# Recognizing a Charged Strand and Loop Surface on a Bet v I Family Protein

A surface that sets acidic and basic side chains next to each other poses an awkward problem, because a charge placed to attract one may be repelled by its neighbor. Exposed backbone adds to the difficulty, since polar groups stripped of water need new hydrogen-bond partners. The site in this case had both features. It lay on a Bet v I/Major latex protein domain-containing protein from Pentapetalae, and the binder was an antibody Fv. All structures and binding outcomes here were predicted, and none was measured.

Target sequence: MGAVTFTNEYTCPIPPTRAFKALILNGDNLIPKLMPQAFKSIELIQGDGGVGSIKQVNFAEGGPFKSVKHRVDEVNEEACKYNYTLIEGDVLMDKFEKICYEIELVASPDGGSITKSTTKYYPLGNYVINEEELKQRKISFNQHEIKSTGRRHASREIRKYKNTPTTATRNPTTNP

Starting Fv: VH: QITLKESGPTLVKPTQTLTLTCTVSGFSLTSSRIHWIRQPPGKALEWLGVIFIGGRTDYNAAFMSRLTITKDNSKNQVVLTMNNMDPVDTATYYCARYTRSPRATGYWGQGTLVTVSS VL: DIQMTQSPSSLSASVGDRVTITCKASQDVDNDFAWYQQKPGKAPKLLIYDASNRATGVPDRFSGSGYGTDFTFTISSLQPEDIATYFCQQHLGGYLTFGQGTKLEIK

Modelled complex:
């Protein structure tokens, strides 16, 4: 009953705090630049970017979908956690009431970060979710997923961001 | 302007079949789901069922054996059929449009009172 | 099946009073939750969506809060035109469940 959950992990050579600032806190501008073949733009429609804000993600032409709207559910910079919900868009159609994403960045043993992504697909009414179809089609609108040849380019752009934690710059050991 | 209007008989005899039509204007049935809800006089609202944009339906379990919801996108019509009417089914019947922005049933028809009596 | 329990079932207050109505869901409904106003002989009117957002054209005196199972609706300063029945609704997963309603009267 209820949601179908997928969990994915992605690695990045950039430490969690810097990756979080680049991809989450500045992601609206950065992600379309890193992945223009997938994302055309990300626009803040309501709110200031914090919890309760609404963002519109416009996809690049040539794909199966045009846009979605996200509601920001949680932003925790210290814990590197970011949760959001797709509440509108042609991806939802008659299949899903909503799709929830829970993103956490943690330190990797090699000095970078691991992005833990949990996706929850909430079926609409009596719709039966085809889990194999979701896996095969890679029906993922997680804008923080960086794969394939774009990862090296993305890493170079992300490295341009300075590590400026809100607490103290004199404690670099807090970043693995 | 977005409107929904319920139409059909206002008096039905026990055991007869009720057919109500919801005619919509100002939006497409291919972009919004339509709910049917009723309200017995002086009582709470009761959800009956929904027809989704692709034509799938789902019903309240209490009514599912006697309900059918269909639609014709080109005619802008959603039809509720309810079999074997009983005096306890006397109520005002509403159709309502659910949207995703805002995420709510924000547009309702004016309702039509259906009386079931001999 | 998700049950919505609304309190109180009726309420009498004076113009200018702060009015609070609560609604409890039998299961977690996230914020897939709304408040409606219904005047006699009229269809329900949406006031609050996503538990806390005012619908277009709804005065600032109306507000909502809550998440999960416990929800609150507030009129900060009651006006004469606010006489109505108010009810909550959950819509998680495309099914609708309504509270039984709160009849609000002016003293």
């Amino acid at each position: 009953m209820g949601a179908v959950t997928f969990t994915n992990e992605y690695t990045c050579p950039i430490p969690p705090t810097r990756a979080f600032k680049a991809l989450i806190l500045n992601g609206d501008n950065l992600i379309p630049k890193l992945m223009p073949q997938a994302f055309k733009s990300i626009e803040l429609i309501q709110g200031d970017g914090g919890v309760g804000s609404i963002k519109q993600v416009n996809f690049a032409e040539g794909g199966p979908f045009k846009s979605v709207k996200h509601r920001v559910d949680e932003v925790n910079e210290e814990a590197c956690k970011y949760n959001y919900t797709l509440i509108e868009g042609d991806v939802l159609m008659d299949k899903f009431e909503k799709i929830c994403y829970e993103i956490e960045l943690v330190a990797s043993p090699d000095g970078g970060s691991i992005t833990k992504s949990t996706t929850k697909y909430y079926p609409l009414g009596n719709y039966v979710i085809n889990e194999e179809e979701l896996k095969q089609r890679k029906i993922s609108f997680n804008q923080h997923e960086i794969k394939s040849t774009g990862r090296r380019h993305a890493s170079r752009e992300i490295r341009k961001y300075k590590n400026t934690p809100t607490t103290a710059t004199r404690n670099p050991t807090t970043n693995p | 302007q977005i409107t929904l209007k319920e139409s059909g008989p206002t008096l039905v005899k026990p055991t007869q079949t009720l057919t109500l039509t919801c005619t919509v204007s100002g939006f497409s049935l291919t972009s919004s789901r339509i709910h049917w809800i009723r309200q017995p006089p002086g009582k709470a609202l009761e959800w009956l069922g929904v027809i989704f944009i692709g034509g799938r339906t789902d019903y309240n379990a209490a009514f599912m054996s006697r309900l059918t919801i269909t639609k014709d996108n080109s005619k802008n019509q959603v039809v509720l059929t309810m079999n074997n009417m009983d005096p306890v089914d006397t109520a005002t019947y509403y159709c309502a449009r659910y949207t995703r922005s805002p995420r709510a049933t924000g547009y309702w028809g004016q309702g039509t009172l259906v009386t079931v009596s001999s | 099946d998700i049950q919505m329990t609304q309190s109180p079932s009726s309420l009498s207050a004076s113009v200018g009073d702060r009015v609070t109505i609560t609604c409890k869901a039998s299961q977690d409904v996230d914020n897939d939750f709304a408040w409606y106003q219904q005047k006699p002989g009229k269809a329900p009117k949406l006031l609050i969506y996503d538990a806390s957002n005012r619908a277009t054209g709804v005065p600032d005196r109306f507000s909502g809060s809550g998440y999960g199972t416990d929800f609150t609706f507030t009129i900060s300063s009651l006006q004469p035109e606010d006489i109505a029945t108010y009810f909550c609704q959950q819509h998680l997963g495309g099914y609708l469940t309504f509270g039984q309603g709160t009849k609000l009267e002016i003293k």

Binder residues carry H: for the heavy chain or L: for the light chain, and unprefixed residues belong to the target. Numbering is sequential along each chain and follows no antibody scheme. Each candidate was made from, and compared with, the best design so far, called the template.

In the starting model, H:Arg33, H:Tyr98 and H:Arg103 converged on Glu97, while L:Asp30 and L:Asp32 paired with Lys98, the next residue on the strand. CDR-H2 lay against the target's loops around Asp94 and Gly125.

## CDR-L3 and the Gly125 loop

The first candidate carried L:Gly93Glu, at a glycine whose backbone was hydrogen-bonded to the backbone of Gly125. Once this change was made, the predicted interaction was severely undermined, and the starting design remained the template. No reliable bound arrangement emerged, so new contacts could not be assigned. A close approach between backbones may have left little room for a side chain, particularly an acidic one near Glu97.

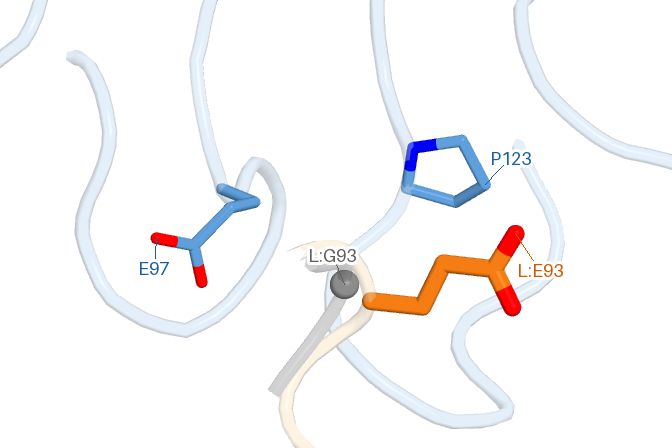
L:Gly93Glu is laid onto the template's pose near Glu97 and Pro123, with the old residue in gray, the new side chain in orange and target residues in blue. Dashes in these pictures mark polar contacts in a single prediction; the text goes by what most predictions agree on, which may be fewer bonds.

## The strand face around Ile87 and Arg71

The next candidate combined H:Ser101Arg with L:Asn53Tyr. The serine, in CDR-H3, only grazed Glu88, and the asparagine, in CDR-L2, had no lasting contact. Against the target, this form was predicted to perform better than the template, and both changes were carried forward.

H:Arg101 lay against Lys69, Ile87 and Glu88, and L:Tyr53 rested on Gly52. Elsewhere, L:Asp50 gained a salt bridge to Arg71, L:Asn31 a hydrogen bond to Lys98, and H:Arg100 contact with Ile87, while CDR-H2 gave up some contact with Asn126 and Tyr127. The larger side chains probably reached enough new surface to outweigh placing arginine near the positive Lys69, although this comparison could not apportion the credit.

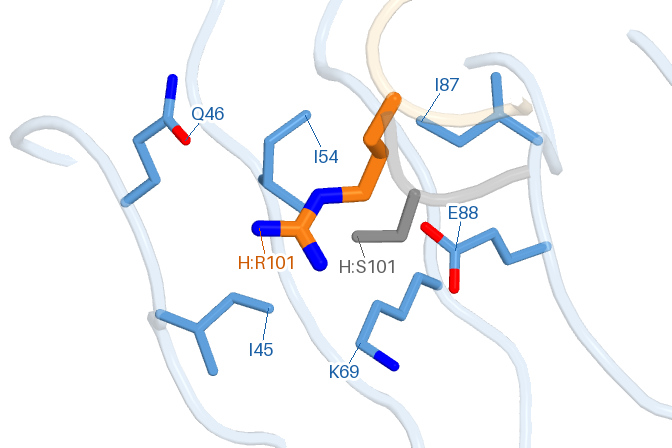
H:Ser101Arg is shown with Ile54, Lys69, Ile87 and Glu88 of the target.

L:Asn31Asp was then paired with L:Gly94Met. The CDR-L1 asparagine was hydrogen-bonded to Lys98, while the CDR-L3 glycine just brushed Glu97 and Leu124. When these changes were introduced, the modelled complex was far weaker, and neither was kept. The Fv could not be placed with confidence. Another carboxylate between L:Asp30 and L:Asp32 may have concentrated too much negative charge, or methionine may have crowded the interface.

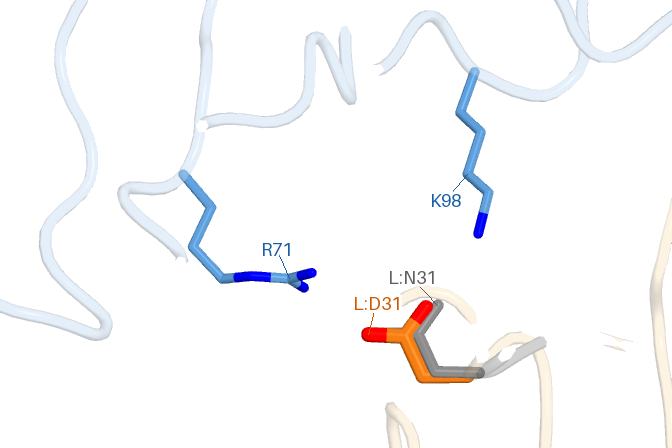
L:Asn31Asp is superimposed on the template's pose beside Arg71 and Lys98.

## The surroundings of Glu97

H:Arg33Val replaced the CDR-H1 arginine that formed a salt bridge with Glu97 and leaned on Leu124. In simulations of the complex, this variant bound far less favorably than the template and was set aside. It yielded no dependable binding geometry. Valine is short and uncharged, so it presumably could neither pair with the carboxylate nor span the gap that arginine had crossed.

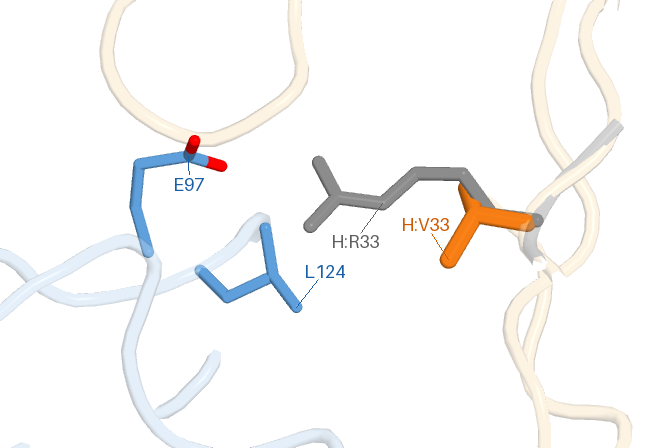
H:Arg33Val is laid onto the template's pose with Glu97 and Leu124.

Another candidate brought L:His91Tyr and L:Tyr95Leu together in CDR-L3. The histidine made only marginal contact with Glu97, and the original tyrosine lay against Gly125. Once both changes were made, the predicted interaction was preserved at about the level of the template, which stayed in place.

L:Tyr91 found no consistent partner, while L:Leu95 maintained the contact with Gly125. H:Arg56 regained contact with Tyr127, and H:Arg101 no longer rested on Glu88. Leucine seemed able to cover Gly125 in place of a ring, though opposing effects of the paired changes could not be excluded.

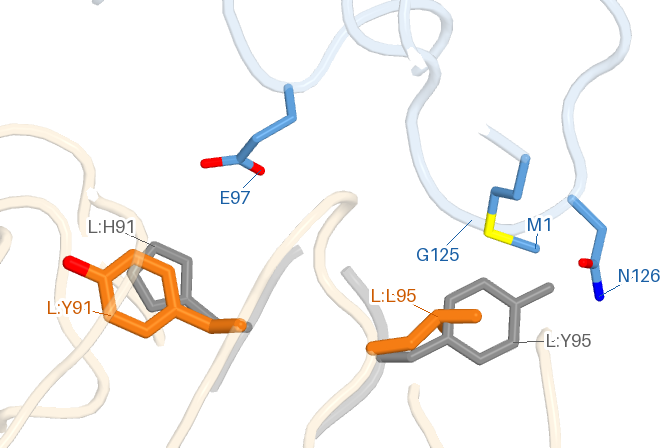
L:His91Tyr and L:Tyr95Leu are shown with Met1, Glu97, Gly125 and Asn126.

H:Ile53Tyr was tested with H:Tyr98Arg. The CDR-H2 isoleucine touched Met93 and bonded through its backbone to Asp94, while the CDR-H3 tyrosine gave a hydrogen bond to Glu97. Against the target, this form performed far worse than the template in the predictions, and it was dropped. No trustworthy complex was available to explain why. Arginine at H:98 may have crowded the arginines already around Glu97, or the ring at H:53 may have fitted poorly against Met93.

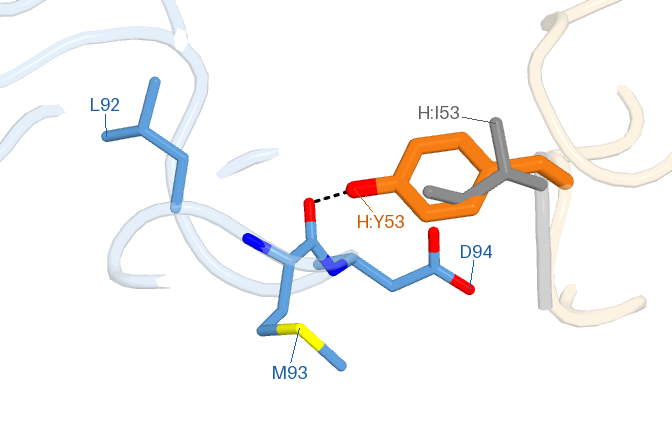
H:Ile53Tyr is shown beside Leu92, Met93 and Asp94.

H:Arg100Lys altered a CDR-H3 residue that was hydrogen-bonded to the backbone of Ile87, Phe96 and Glu97 and nestled against Ile87, Glu88 and Leu92. When lysine was introduced, the computed complex was much weaker, and arginine was retained. The variant had no well-defined placement. Because both residues are positive, the result suggested that geometry mattered: a flat guanidinium group can donate hydrogen bonds across a wider span than the single ammonium group of lysine.

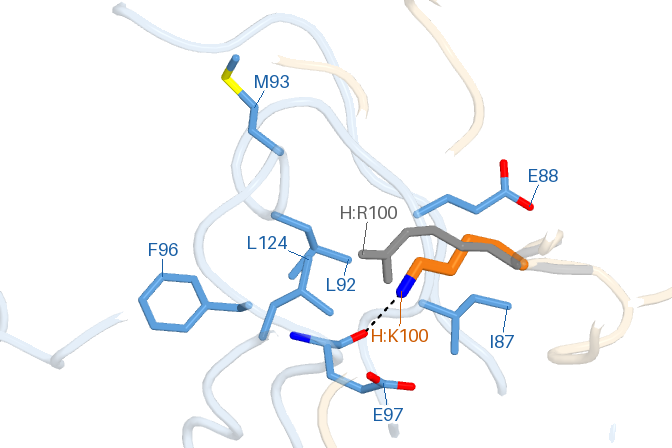
H:Arg100Lys is shown among Ile87, Glu88, Leu92, Met93, Phe96 and Glu97.

Further along CDR-H3 came H:Arg103Tyr. This arginine touched Ile87 and formed a salt bridge with Glu97, but it also sat near the like charges of Arg71 and Lys98. In simulations, the tyrosine variant bound far less favorably than the template and was not adopted. Its position on the target was uncertain. The pairing with Glu97 was probably worth more than any relief from repulsion, although a poor fit of the ring could also have contributed.

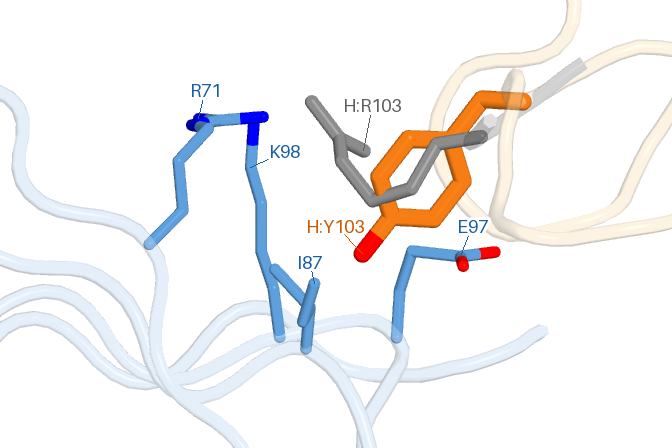
H:Arg103Tyr is shown with Arg71, Ile87, Glu97 and Lys98.

## CDR-H2 and the Asp94 loop

H:Phe52Leu changed a residue whose ring lay across Asp94, Leu124 and Gly125. Once this change was made, the predicted interaction was greatly strengthened, and the candidate became the template.

Leucine kept only the contact with Asp94, and hydrogen bonds from H:Arg56 to Asn126 and from H:Asp58 to that residue's backbone were lost. In exchange, H:Arg100 bonded to the backbone of Met93, L:His91 bonded to Glu97, and L:Tyr53 settled against Arg71. The smaller, more flexible side chain may have let the whole Fv seat itself better around Glu97. A residue's own contacts were thus an incomplete guide to its value.

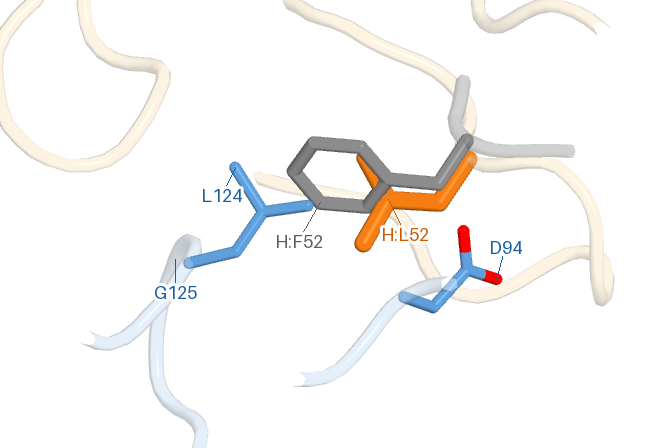
H:Phe52Leu is shown with Asp94, Leu124 and Gly125.

## CDR-L2 and the surface at Gly52

L:Tyr53His put a smaller ring in place of the tyrosine that now covered Gly52 and Arg71. Against the target, the histidine form was predicted to perform worse than the template, so tyrosine stayed. Histidine scarcely reached Gly52, and the bond from L:His91 to Glu97 disappeared. An imidazole was probably too small to cover both the glycine and the arginine.

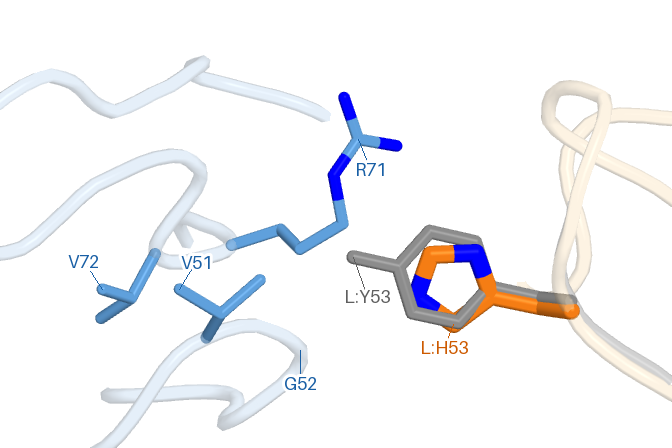
L:Tyr53His is shown against Val51, Gly52, Arg71 and Val72.

L:Tyr53Gln offered the same patch a flexible amide. When it was introduced, the modelled complex was weaker, and the template again stood. Glutamine made no persistent contact. H:Asp58 gained contacts with Asn126, but L:Asp50 no longer lay against Arg71, and L:His91 lost its bond to Glu97. Together with the starting asparagine's lack of contact, these results suggested that a broad aromatic face suited this patch better than a smaller polar group.

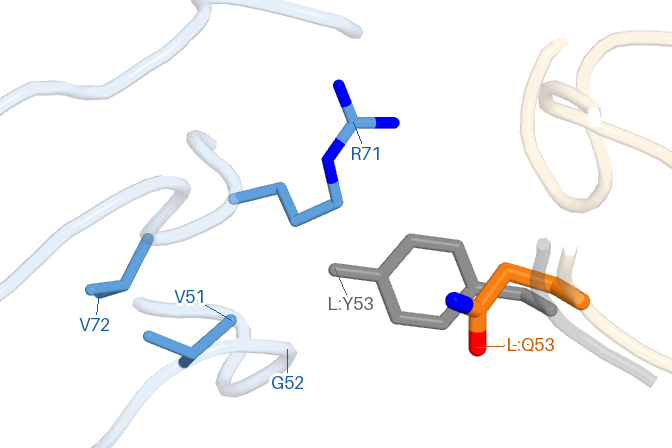
L:Tyr53Gln is shown against Val51, Gly52, Arg71 and Val72.

## The light chain at Glu97 and Lys98

L:Asp32Ala removed a CDR-L1 carboxylate that lay against Lys98 in a salt bridge, yet also sat close to the negative Glu97. In simulations, this variant bound far less favorably than the template and was discarded. Alanine had no stable contact with the target. Although H:Arg56 recovered its bond to Asn126, H:Arg100 lost its bond to the Ile87 backbone and H:Arg101 its packing against Lys69. The salt bridge apparently outweighed the nearby repulsion and may have helped position the heavy chain as well.

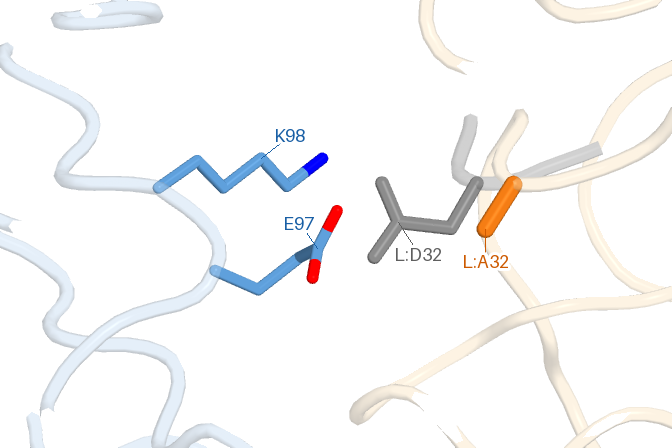
L:Asp32Ala is shown beside Glu97 and Lys98.

L:Asp30Phe replaced the other aspartate paired with Lys98, one that also touched Tyr122 and was hydrogen-bonded to it. Once this change was made, the predicted interaction was sharply undermined, and aspartate was kept. Phenylalanine still lay on Tyr122 but could make neither polar interaction. Packing of L:Asp32 against Lys98 and of L:Leu92 against Tyr122 was also lost. Nonpolar contact seemed a poor substitute for a carboxylate serving both the lysine and the tyrosine.

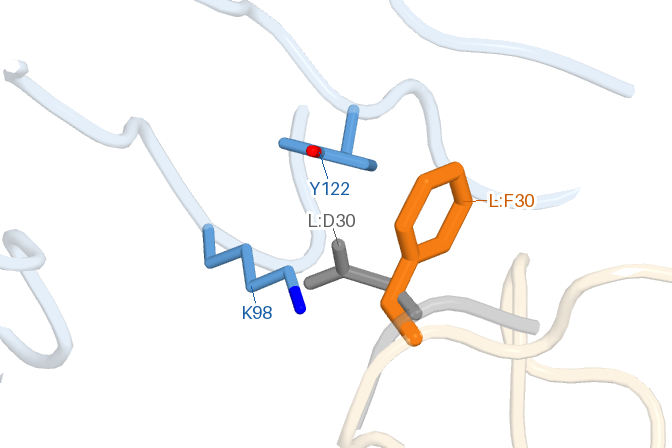
L:Asp30Phe is shown with Lys98 and Tyr122.

H:Arg33Gln was then combined with L:Asp32Ala. The arginine paired with Glu97 and touched Leu124, while the aspartate paired with Lys98. Against the target, this form was computed to perform far worse than the template, and neither change was adopted. No credible bound orientation was found. The Fv's net charge was unaltered, which suggested that local pairing mattered more than overall balance. Since L:Asp32Ala had been very costly alone, the part played by glutamine remained unknown.

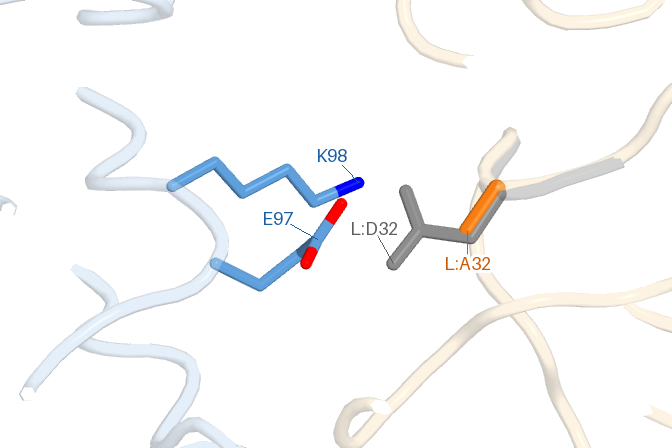
L:Asp32Ala is overlaid on the template's pose next to Glu97 and Lys98.

L:His91Ala truncated the CDR-L3 histidine that was now hydrogen-bonded to Glu97. When alanine was introduced, the predicted complex was far weaker, and the template was unchanged. Alanine only skimmed Glu97. H:Arg56 regained its bond to Asn126, but H:Arg100 lost its bond to the Ile87 backbone, and H:Arg101 and H:Arg103 lost their packing against Lys69 and Ile87, respectively.

Tyrosine had been tolerated here without steady contact, albeit alongside L:Tyr95Leu and in an earlier template. The bulk of a ring may therefore have supported CDR-H3, in addition to any benefit from the hydrogen bond.

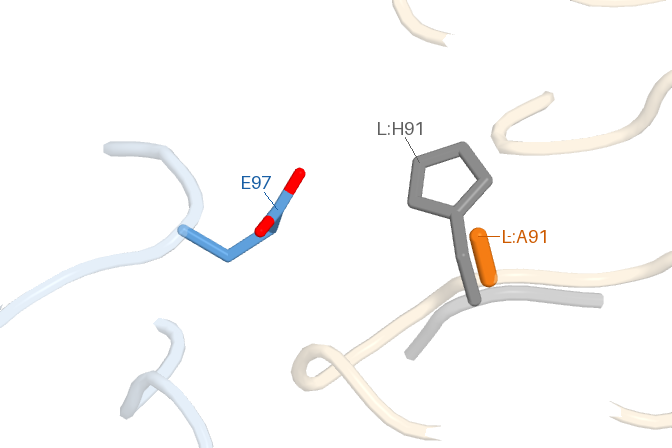
L:His91Ala is shown with Glu97.

## The interface as a whole

The best design overall carried H:Phe52Leu, H:Ser101Arg and L:Asn53Tyr. It was predicted to bind far better than the starting Fv, and its interface was modelled with moderate confidence.

Final Fv: VH: QITLKESGPTLVKPTQTLTLTCTVSGFSLTSSRIHWIRQPPGKALEWLGVILIGGRTDYNAAFMSRLTITKDNSKNQVVLTMNNMDPVDTATYYCARYTRRPRATGYWGQGTLVTVSS VL: DIQMTQSPSSLSASVGDRVTITCKASQDVDNDFAWYQQKPGKAPKLLIYDASYRATGVPDRFSGSGYGTDFTFTISSLQPEDIATYFCQQHLGGYLTFGQGTKLEIK

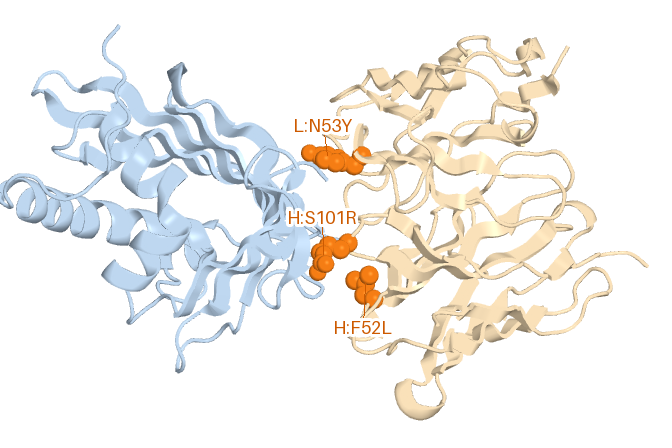
The whole final complex is shown with the target in pale blue, the binder in pale orange and the side chains that differ from the start as orange spheres.

The predictions favored a binder that answered Glu97 and Lys98 separately. Glu97 was best met by arginines at H:33 and H:103, with hydrogen bonds from H:Tyr98 and L:His91, and Lys98 by aspartates at L:30 and L:32. The target's exposed backbone called for arginine at H:100, where lysine did not suffice. Around this center, the models preferred leucine to phenylalanine at H:52, a broad aromatic ring at L:53 and glycine to glutamate at L:93. Arginine at H:101 extended the contact across Ile87 and Glu88, although its contribution was never isolated.

The changes to avoid, on these predictions, were those that traded a salt bridge for nonpolar contact, stripped the ring from L:91, or removed a paired charge that merely happened to have a like charge nearby.